A lysine stood out among the largely nonpolar side chains of the binding site on the target, a bacterial carbon monoxide dehydrogenase sequence that may represent a single domain. The binder was an 86-residue minibinder that engaged it with two helices. All structures and binding effects described here were computed, not measured.

Target sequence: MKFTQRAVIPVARGPLWDFLMDVPKVAKSLPGVETVTPIDGTTYQGTLKVRVGPISLNLQGKIIVEERDAVNCKASLRAEANDRMAAGAVKGKTTMELKEIGPHETELLVETDVNILGKIGEFGQPIIRKKADQMLQEFVNNIKKQLTQS

Starting binder: NKEERLAELIEEIDQEVSNMFKHAMKEIDKMVKKKAEENGGGSGSKAAMVARIVFGFLFAQTIYAFTYILLLQEDVKQVEEEAKQQ

Computed backbone of the complex, before any changes:
Amino acid sequence: MKFTQRAVIPVARGPLWDFLMDVPKVAKSLPGVETVTPIDGTTYQGTLKVRVGPISLNLQGKIIVEERDAVNCKASLRAEANDRMAAGAVKGKTTMELKEIGPHETELLVETDVNILGKIGEFGQPIIRKKADQMLQEFVNNIKKQLTQS
Amino acid sequence: NKEERLAELIEEIDQEVSNMFKHAMKEIDKMVKKKAEENGGGSGSKAAMVARIVFGFLFAQTIYAFTYILLLQEDVKQVEEEAKQQ
């Protein structure tokens, strides 16, 4: 399934891109992340634990950075993960692009493609789309709230 | 019955992802504060704050999607096994 998300962010594109490229350096400090091992310059392997009520998922997989274009402020990565206890697997790709629409105004464009196996596509797509829209709205509100503080 | 269990699972995923987002924001904030001390603030400080929120959003969305799909796959397998009985 594919979906696209857009938001206008009131900051300059250049500095935003520079900090966004720095944030992944704290990946092993993120909640649930147990290991992060660089395989080479573009590939990382790792494990992540997620607890959903009584259920505990132990995700293992890799992230492949396919594009990092500082000139056009465009980045893409592909991720593959499976749970050690479950037989399922998920593959996804995310592309992020920053478009300059003013000296202090940037449009964030995120395109996500998640490979859903089997019959899940018929039941899961509307739910994931609705949640992605809700998360985008929360994200925009968080930015506005943080930037309107004096 | 099965629809009620799915709704409960979705709500639990939502709660866990929200908690992970908040925690991720705290960890990224520590890094941003260190860099702000090195750079001296200004427009870099605004961009760093926004970048924190953008990354937290991408992280949370990825976790939600992967967690939901993996858990839904288990429910689909149970339905397929029941269908073998006709």
């Amino acid at each position: 399934m594919k979906f696209t998300q857009r938001a206008v962010i009131p900051v300059a594109r250049g500095p935003l891109w520079d900090f966004l490229m720095d944030v992944p350096k704290v990946a092993k400090s993120l909640p649930g992340v147990e290991t992060v091992t660089p395989i080479d310059g573009t590939t990382y392997q790792g494990t992540l634990k997620v607890r959903v009520g009584p259920i505990s998922l132990n995700l293992q997989g890799k992230i492949i950075v396919e594009e990092r274009d500082a000139v056009n402020c465009k980045a893409s990565l592909r991720a593959e993960a499976n749970d050690r206890m479950a037989a399922g697997a998920v593959k996804g790709k995310t592309t992020m692009e920053l478009k300059e629409i003013g000296p202090h105004e940037t449009e964030l464009l995120v395109e996500t493609d998640v490979n859903i196996l089997g019959k899940i596509g018929e039941f899961g797509q509307p739910i994931i789309r609705k949640k992605a829209d809700q998360m985008l709205q929360e994200f925009v509100n968080n930015i506005k709230k943080q930037l309107t503080q004096s | 019955n099965k629809e009620e269990r799915l709704a409960e699972l979705i709500e639990e995923i939502d709660q866990e992802v929200s908690n992970m987002f908040k925690h991720a924001m705290k960890e990224i904030d520590k890094m941003v504060k260190k860099k702000a001390e090195e750079n001296g603030g200004g427009s870099g400080s605004k961009a760093a704050m926004v970048a924190r929120i953008v990354f937290g959003f991408l992280f949370a969305q990825t976790i939600y999607a992967f967690t939901y799909i993996l858990l839904l796959q288990e429910d689909v397998k149970q339905v397929e096994e029941e269908a073998k009985q006709q």

That lysine, target K131, formed a salt bridge with binder D14. Each step made one replacement in the parent, the best binder up to that point, and was compared with it. Only improvements were carried forward.

## Step 1: E16->Y

E16, on binder helix 1, rested against target R51. Tyrosine was predicted to be damaging. No reliable complex emerged, so the cause remained uncertain, although an acidic group may suit the neighboring arginine better.

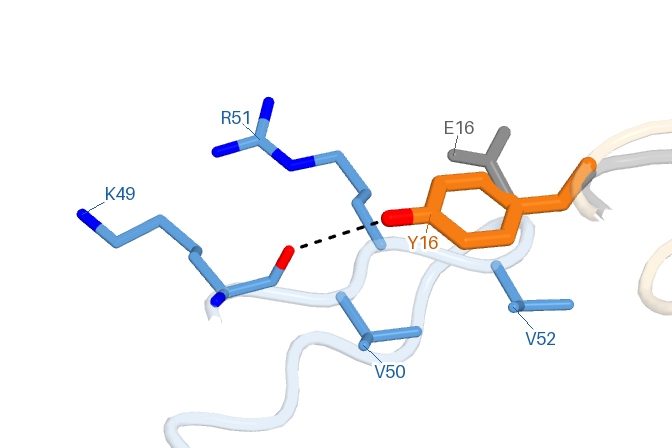
E16->Y, with the old side chain in gray, the new one in orange, and target K49, V50, R51 and V52 in blue. Only one of the repeated predictions is pictured each time, with dashes for its possible hydrogen bonds; only those that persist from model to model count as bonds in the text.

## Step 2: I53->L

On helix 2, I53 contacted target F139, N142, I143 and Q146. With leucine, predicted affinity increased, and this variant became the parent. L53 kept the same partners, while binder Y64 gained target M135 and binder F66 gained target G92. Moving the side-chain branch away from the backbone may have eased helical packing.

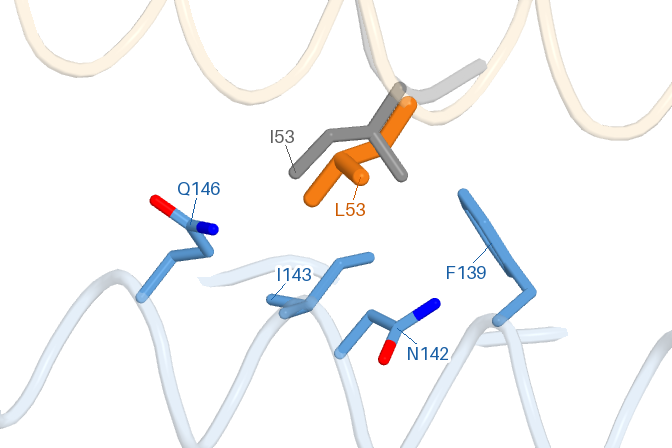
I53->L beside target F139, N142, I143 and Q146.

## Step 3: E74->Y

E74, on helix 2, only grazed target A86 and A87. The tyrosine variant came out behind in the prediction. Its ring reached target I55 and A86, but helix 1 lost contacts with target P31, R51 and V52, suggesting that the rigid ring was accommodated at a cost elsewhere.

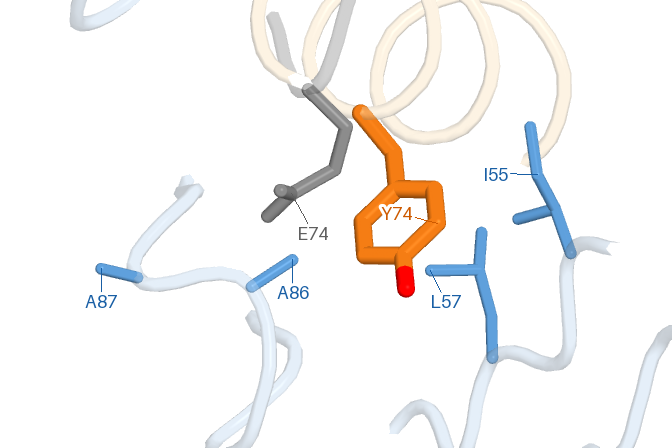
E74->Y near target I55, L57, A86 and A87.

## Step 4: L72->W

L72, on helix 2, lay against target I120 and F123. Tryptophan was predicted to be tolerated, without benefit. It retained F123 and exchanged I120 for target E122, apparently an even trade.

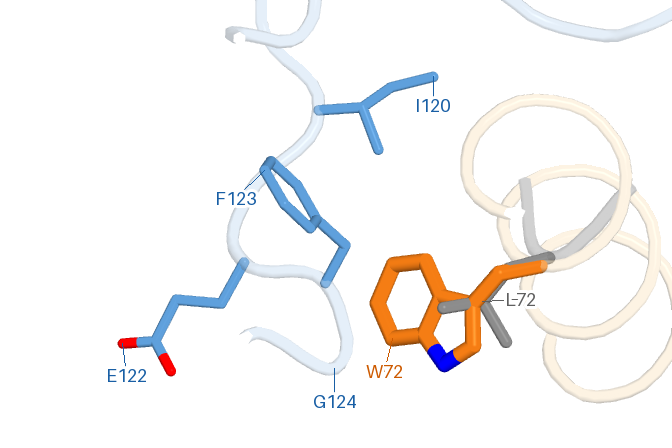
L72->W with target I120, E122 and F123.

## Step 5: K46->G

Early in helix 2, K46 touched target V11 and L147. Glycine was computed to be strongly unfavorable, and the binder could not be placed reliably. Removing the side chain probably sacrificed both nonpolar packing and helix stability.

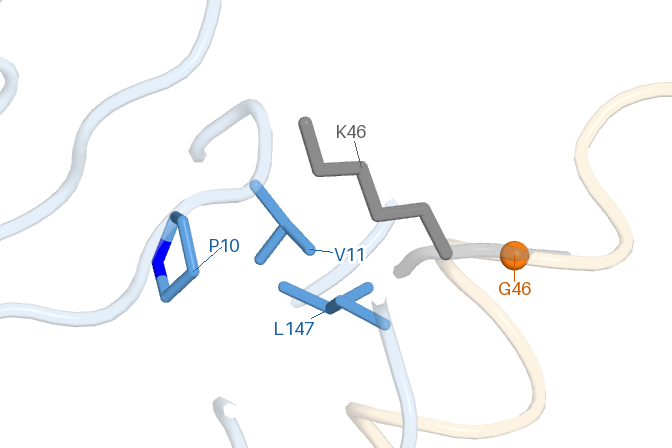
K46->G near target P10, V11 and L147.

## Step 6: Q61->M

Q61, midway along helix 2, contacted target F3 and M135 and hydrogen-bonded to target Q5. Predicted affinity decreased sharply with methionine. No dependable binding mode was obtained. Methionine is similar in size but lacks the amide, pointing to a need for polar bonding in this parent.

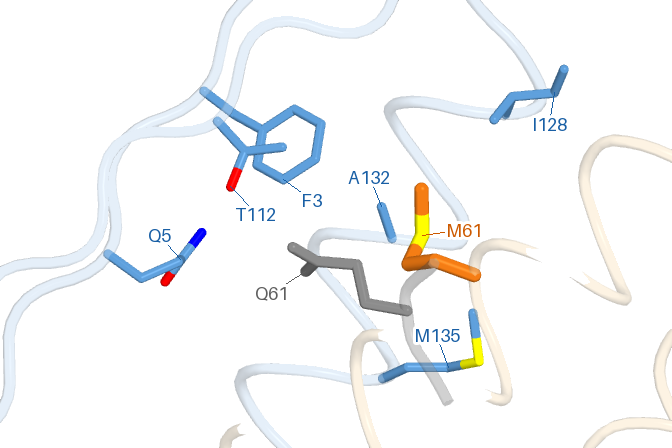
Q61->M among target F3, Q5 and M135.

## Step 7: M20->S

M20, on helix 1, packed against target P31 and V50. The serine variant was a poorer predicted binder. S20 hydrogen-bonded to the backbone of target R51, which seemingly did not repay the lost hydrophobic packing.

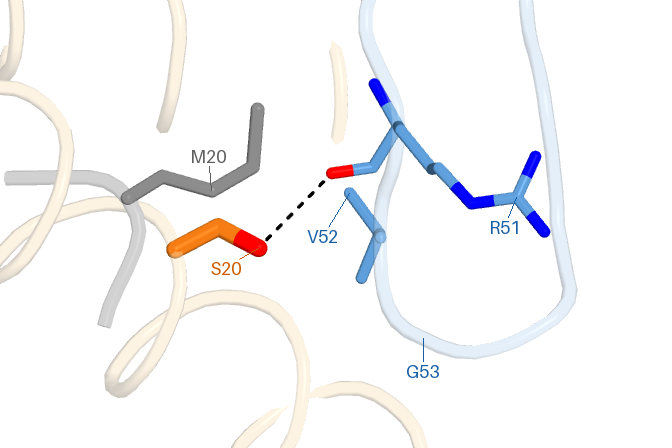
M20->S near target R51, V52 and G53, with the old binder superimposed on the new pose.

## Step 8: Q73->F

Q73, on helix 2, touched target I120 and hydrogen-bonded to the backbone of target A89. Phenylalanine was computed to be unfavorable. The ring met target G88, G118 and I120 but could not supply the hydrogen bond, a likely source of the penalty.

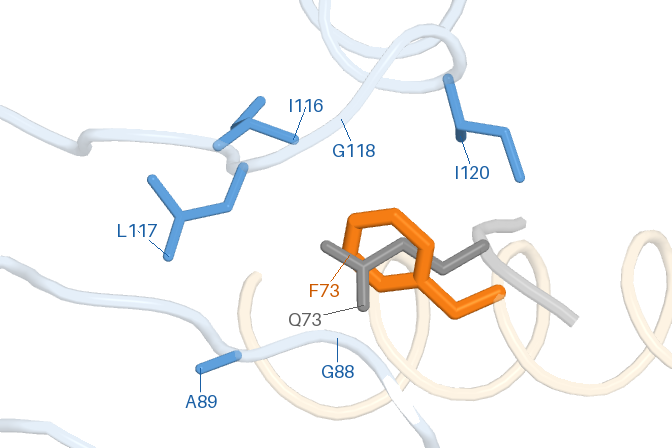
Q73->F among target G88, A89, G118 and I120.

## Step 9: E12->M

E12, on helix 1, leaned on target V52. Methionine left predicted affinity essentially unchanged. It merely brushed target V52, G53 and P54, and so presumably buried little nonpolar surface.

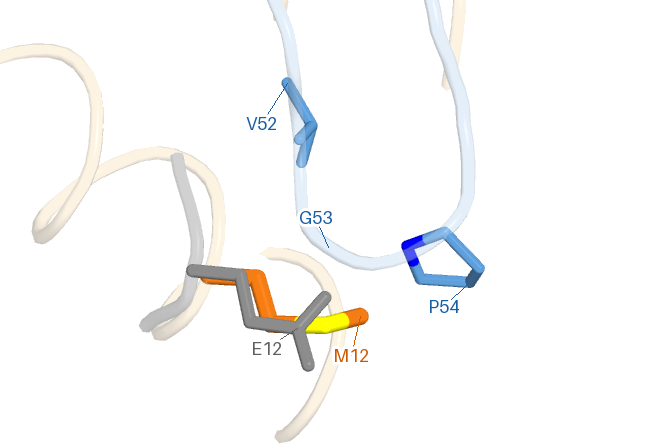
E12->M beside target V52, G53 and P54.

## Step 10: E80->Q

Late in helix 2, E80 had no persistent partner on the target. Glutamine was computed to be neutral. It also found no partner, consistent with the charge mattering little in this parent.

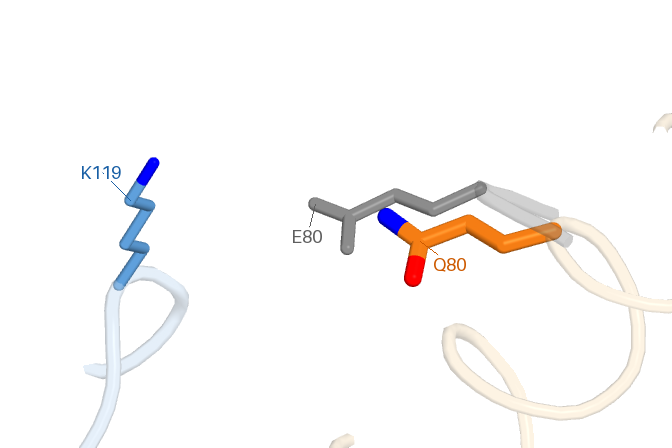
E80->Q with target K119.

## Step 11: Q73->N

This replacement shortened Q73, the residue bonded to the target A89 backbone and touching target I120. Predicted affinity decreased. N73 kept I120 but lost the hydrogen bond. Together with step 8, this suggested that the position needed both an amide and sufficient reach.

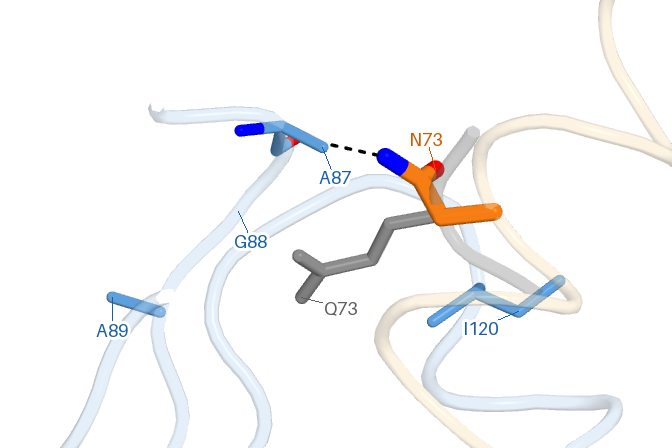
Q73->N near target G88, A89 and I120.

## Step 12: A65->L

A65, on helix 2, made only glancing contact with target I128. Leucine was predicted to be highly advantageous and was carried forward. L65 packed against target I128, K131 and A132, and the binder shifted. Binder D14 gained a backbone hydrogen bond with K131, and binder L9 reached target P54, while some other helix 1 contacts lapsed. Leucine probably filled space that alanine left empty, though the repositioning may also have contributed.

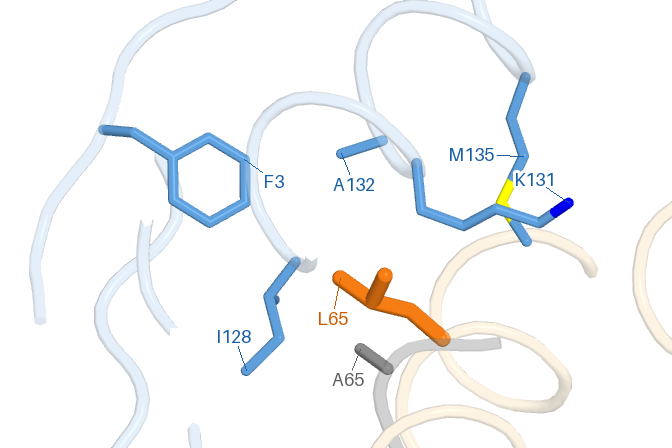
A65->L among target I128, K131, A132 and M135.

## Step 13: Y64->H

In the new parent, Y64 on helix 2 touched target L30 and hydrogen-bonded to the backbone of target P31. Histidine came out far behind in the prediction. It contacted target K131 instead, the binder moved again, and binder D14 lost its backbone hydrogen bond. The shorter ring probably could not span the distance to the P31 loop.

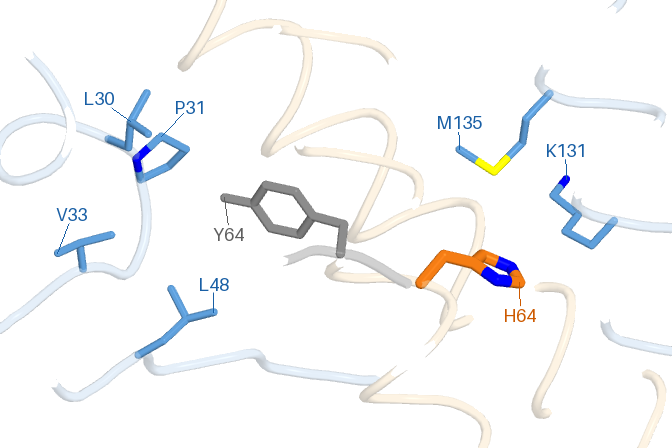
Y64->H with target L30, P31 and K131.

## Step 14: F59->L

F59, on helix 2, sat among target V23, V26, A27, L30 and I63. The leucine variant was a comparable predicted binder and was not retained. L59 kept only V26, while binder A24 picked up target L30. The contacts did not readily explain why the loss cost so little.

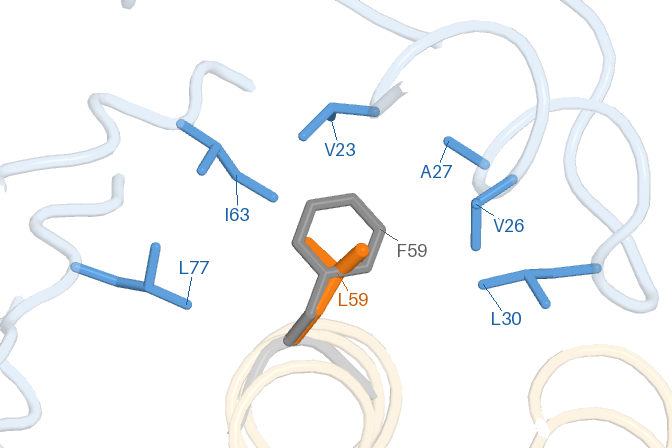
F59->L among target V23, V26, A27, L30 and I63.

## Step 15: V76->W

V76, on helix 2, contacted target I120. Tryptophan came out level in the prediction. It lay against target K119 instead, and gains and losses elsewhere may have canceled.

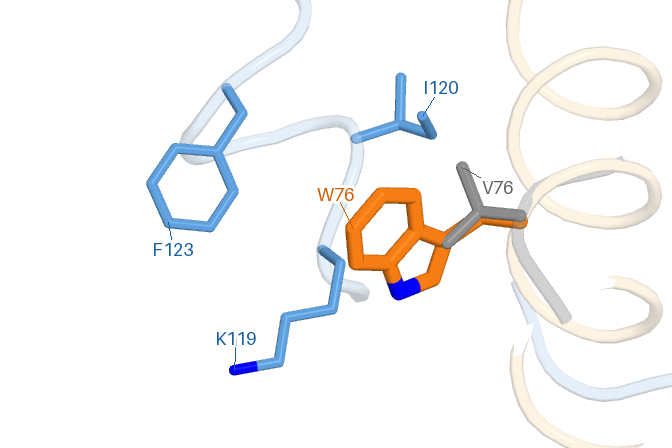
V76->W beside target K119, I120 and F123.

## Step 16: I13->L

I13, on helix 1, rested on target V52. Leucine was predicted to be damaging. It still touched V52, but the binder shifted and its D14 lost both packing and the backbone hydrogen bond with target K131. Side-chain shape here may have helped to position helix 1.

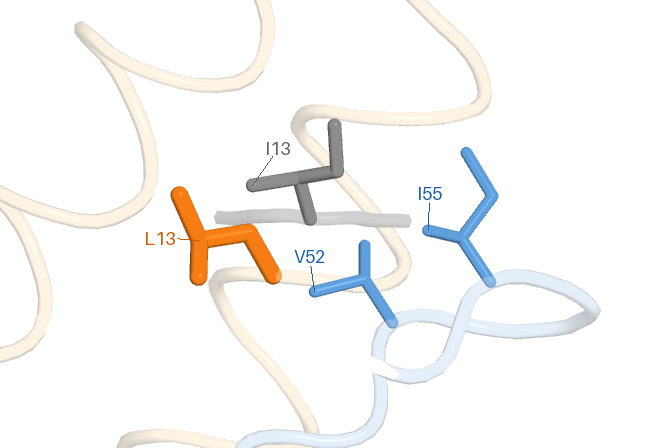
I13->L next to target V52 and I55.

## Step 17: D75->A

D75, on helix 2, scarcely reached target I55. Alanine was computed to be favorable and passed into the parent. Its own contact remained marginal, while binder L9 gained I55 and binder M31 moved from target K25 and V26 to D22 and V23. Local contacts offered no clear explanation, but alanine's higher helix propensity, or the removal of charge near a nonpolar residue, may have helped.

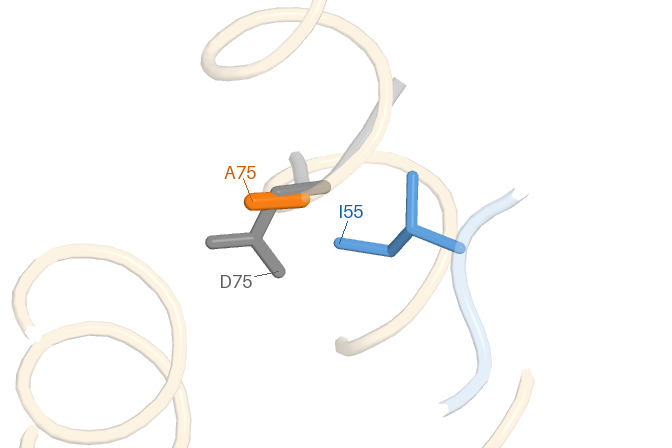
D75->A beside target I55.

## Step 18: E74->M

E74 now lay against target I55, close to the like-charged target D83. Methionine was predicted to be tolerated and was not kept. It contacted target I55, S56, L57 and D83, while binder Y64 lost its packing with target L30, possibly offsetting the relief of repulsion. A flexible chain may have fitted more easily than tyrosine in step 3, although the parents differed.

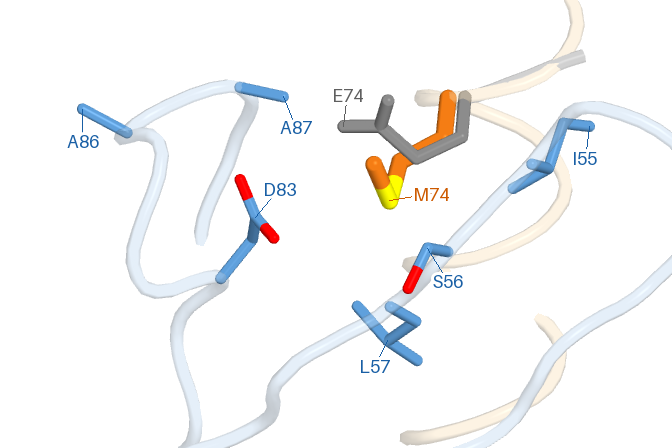
E74->M with target I55, S56, L57 and D83.

## Step 19: F21->A

F21, on helix 1, packed against target M135. Predicted affinity held steady with alanine, and the parent stood. A21 hardly reached M135, but binder F57 and Q61 also covered that residue, perhaps making the ring dispensable.

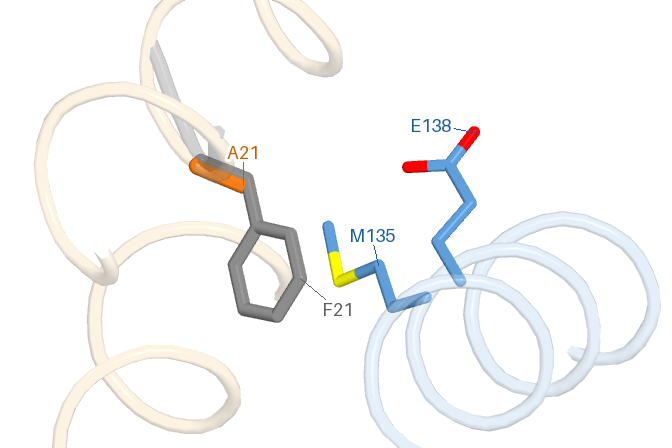
F21->A near target M135 and E138.

## Final design and interface preferences

The best design carried I53->L + A65->L + D75->A and was a far better predicted binder than the starting sequence, with a confidently modeled interface.

Final binder: NKEERLAELIEEIDQEVSNMFKHAMKEIDKMVKKKAEENGGGSGSKAAMVARLVFGFLFAQTIYLFTYILLLQEAVKQVEEEAKQQ

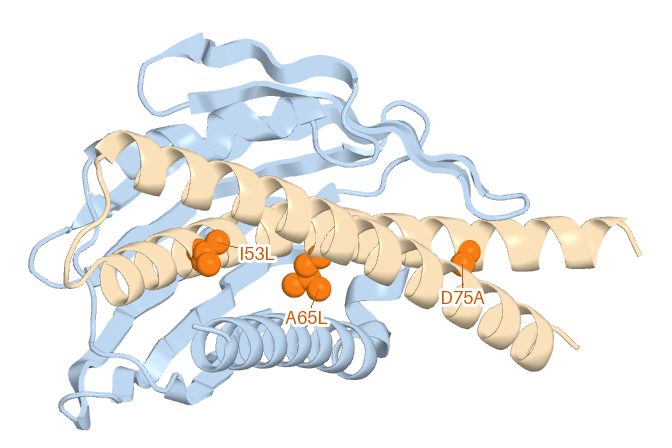
The final complex, with the target in pale blue, the binder in pale orange, and the side chains of I53->L + A65->L + D75->A as orange spheres.

The predictions favored an extensively hydrophobic helix 2, with V54, F55, F57, L58, F66, I69 and L70 against the target's strands and helices, although these positions were not varied. Leucine was preferred to alanine at binder position 65, facing target I128, K131 and A132, and to isoleucine at 53, facing target F139 and I143. Alanine was preferred to aspartate at the peripheral position 75. On helix 1, the models favored I13 against target V52 and M20 against target P31 and V50, with binder D14 paired to target K131.

Polar groups with adequate reach were also favored. Binder Y64 bonded to the target P31 backbone, and binder Q73 to the target backbone at A89 or, in the final model, K119 and I120. The predictions also supported keeping binder E16, K46 and Q61, though these were tested before the binder shifted, and the final model lacked the K46 contacts and the bond from Q61 to target Q5.

Added bulk at binder positions 72 and 76 brought no predicted gain, and smaller residues at 21 and 59 brought no evident loss. The replacements to avoid, by these predictions, were above all glycine at 46, methionine at 61 and histidine at 64, followed by leucine at 13, tyrosine at 16 or 74, serine at 20, and phenylalanine or asparagine at 73.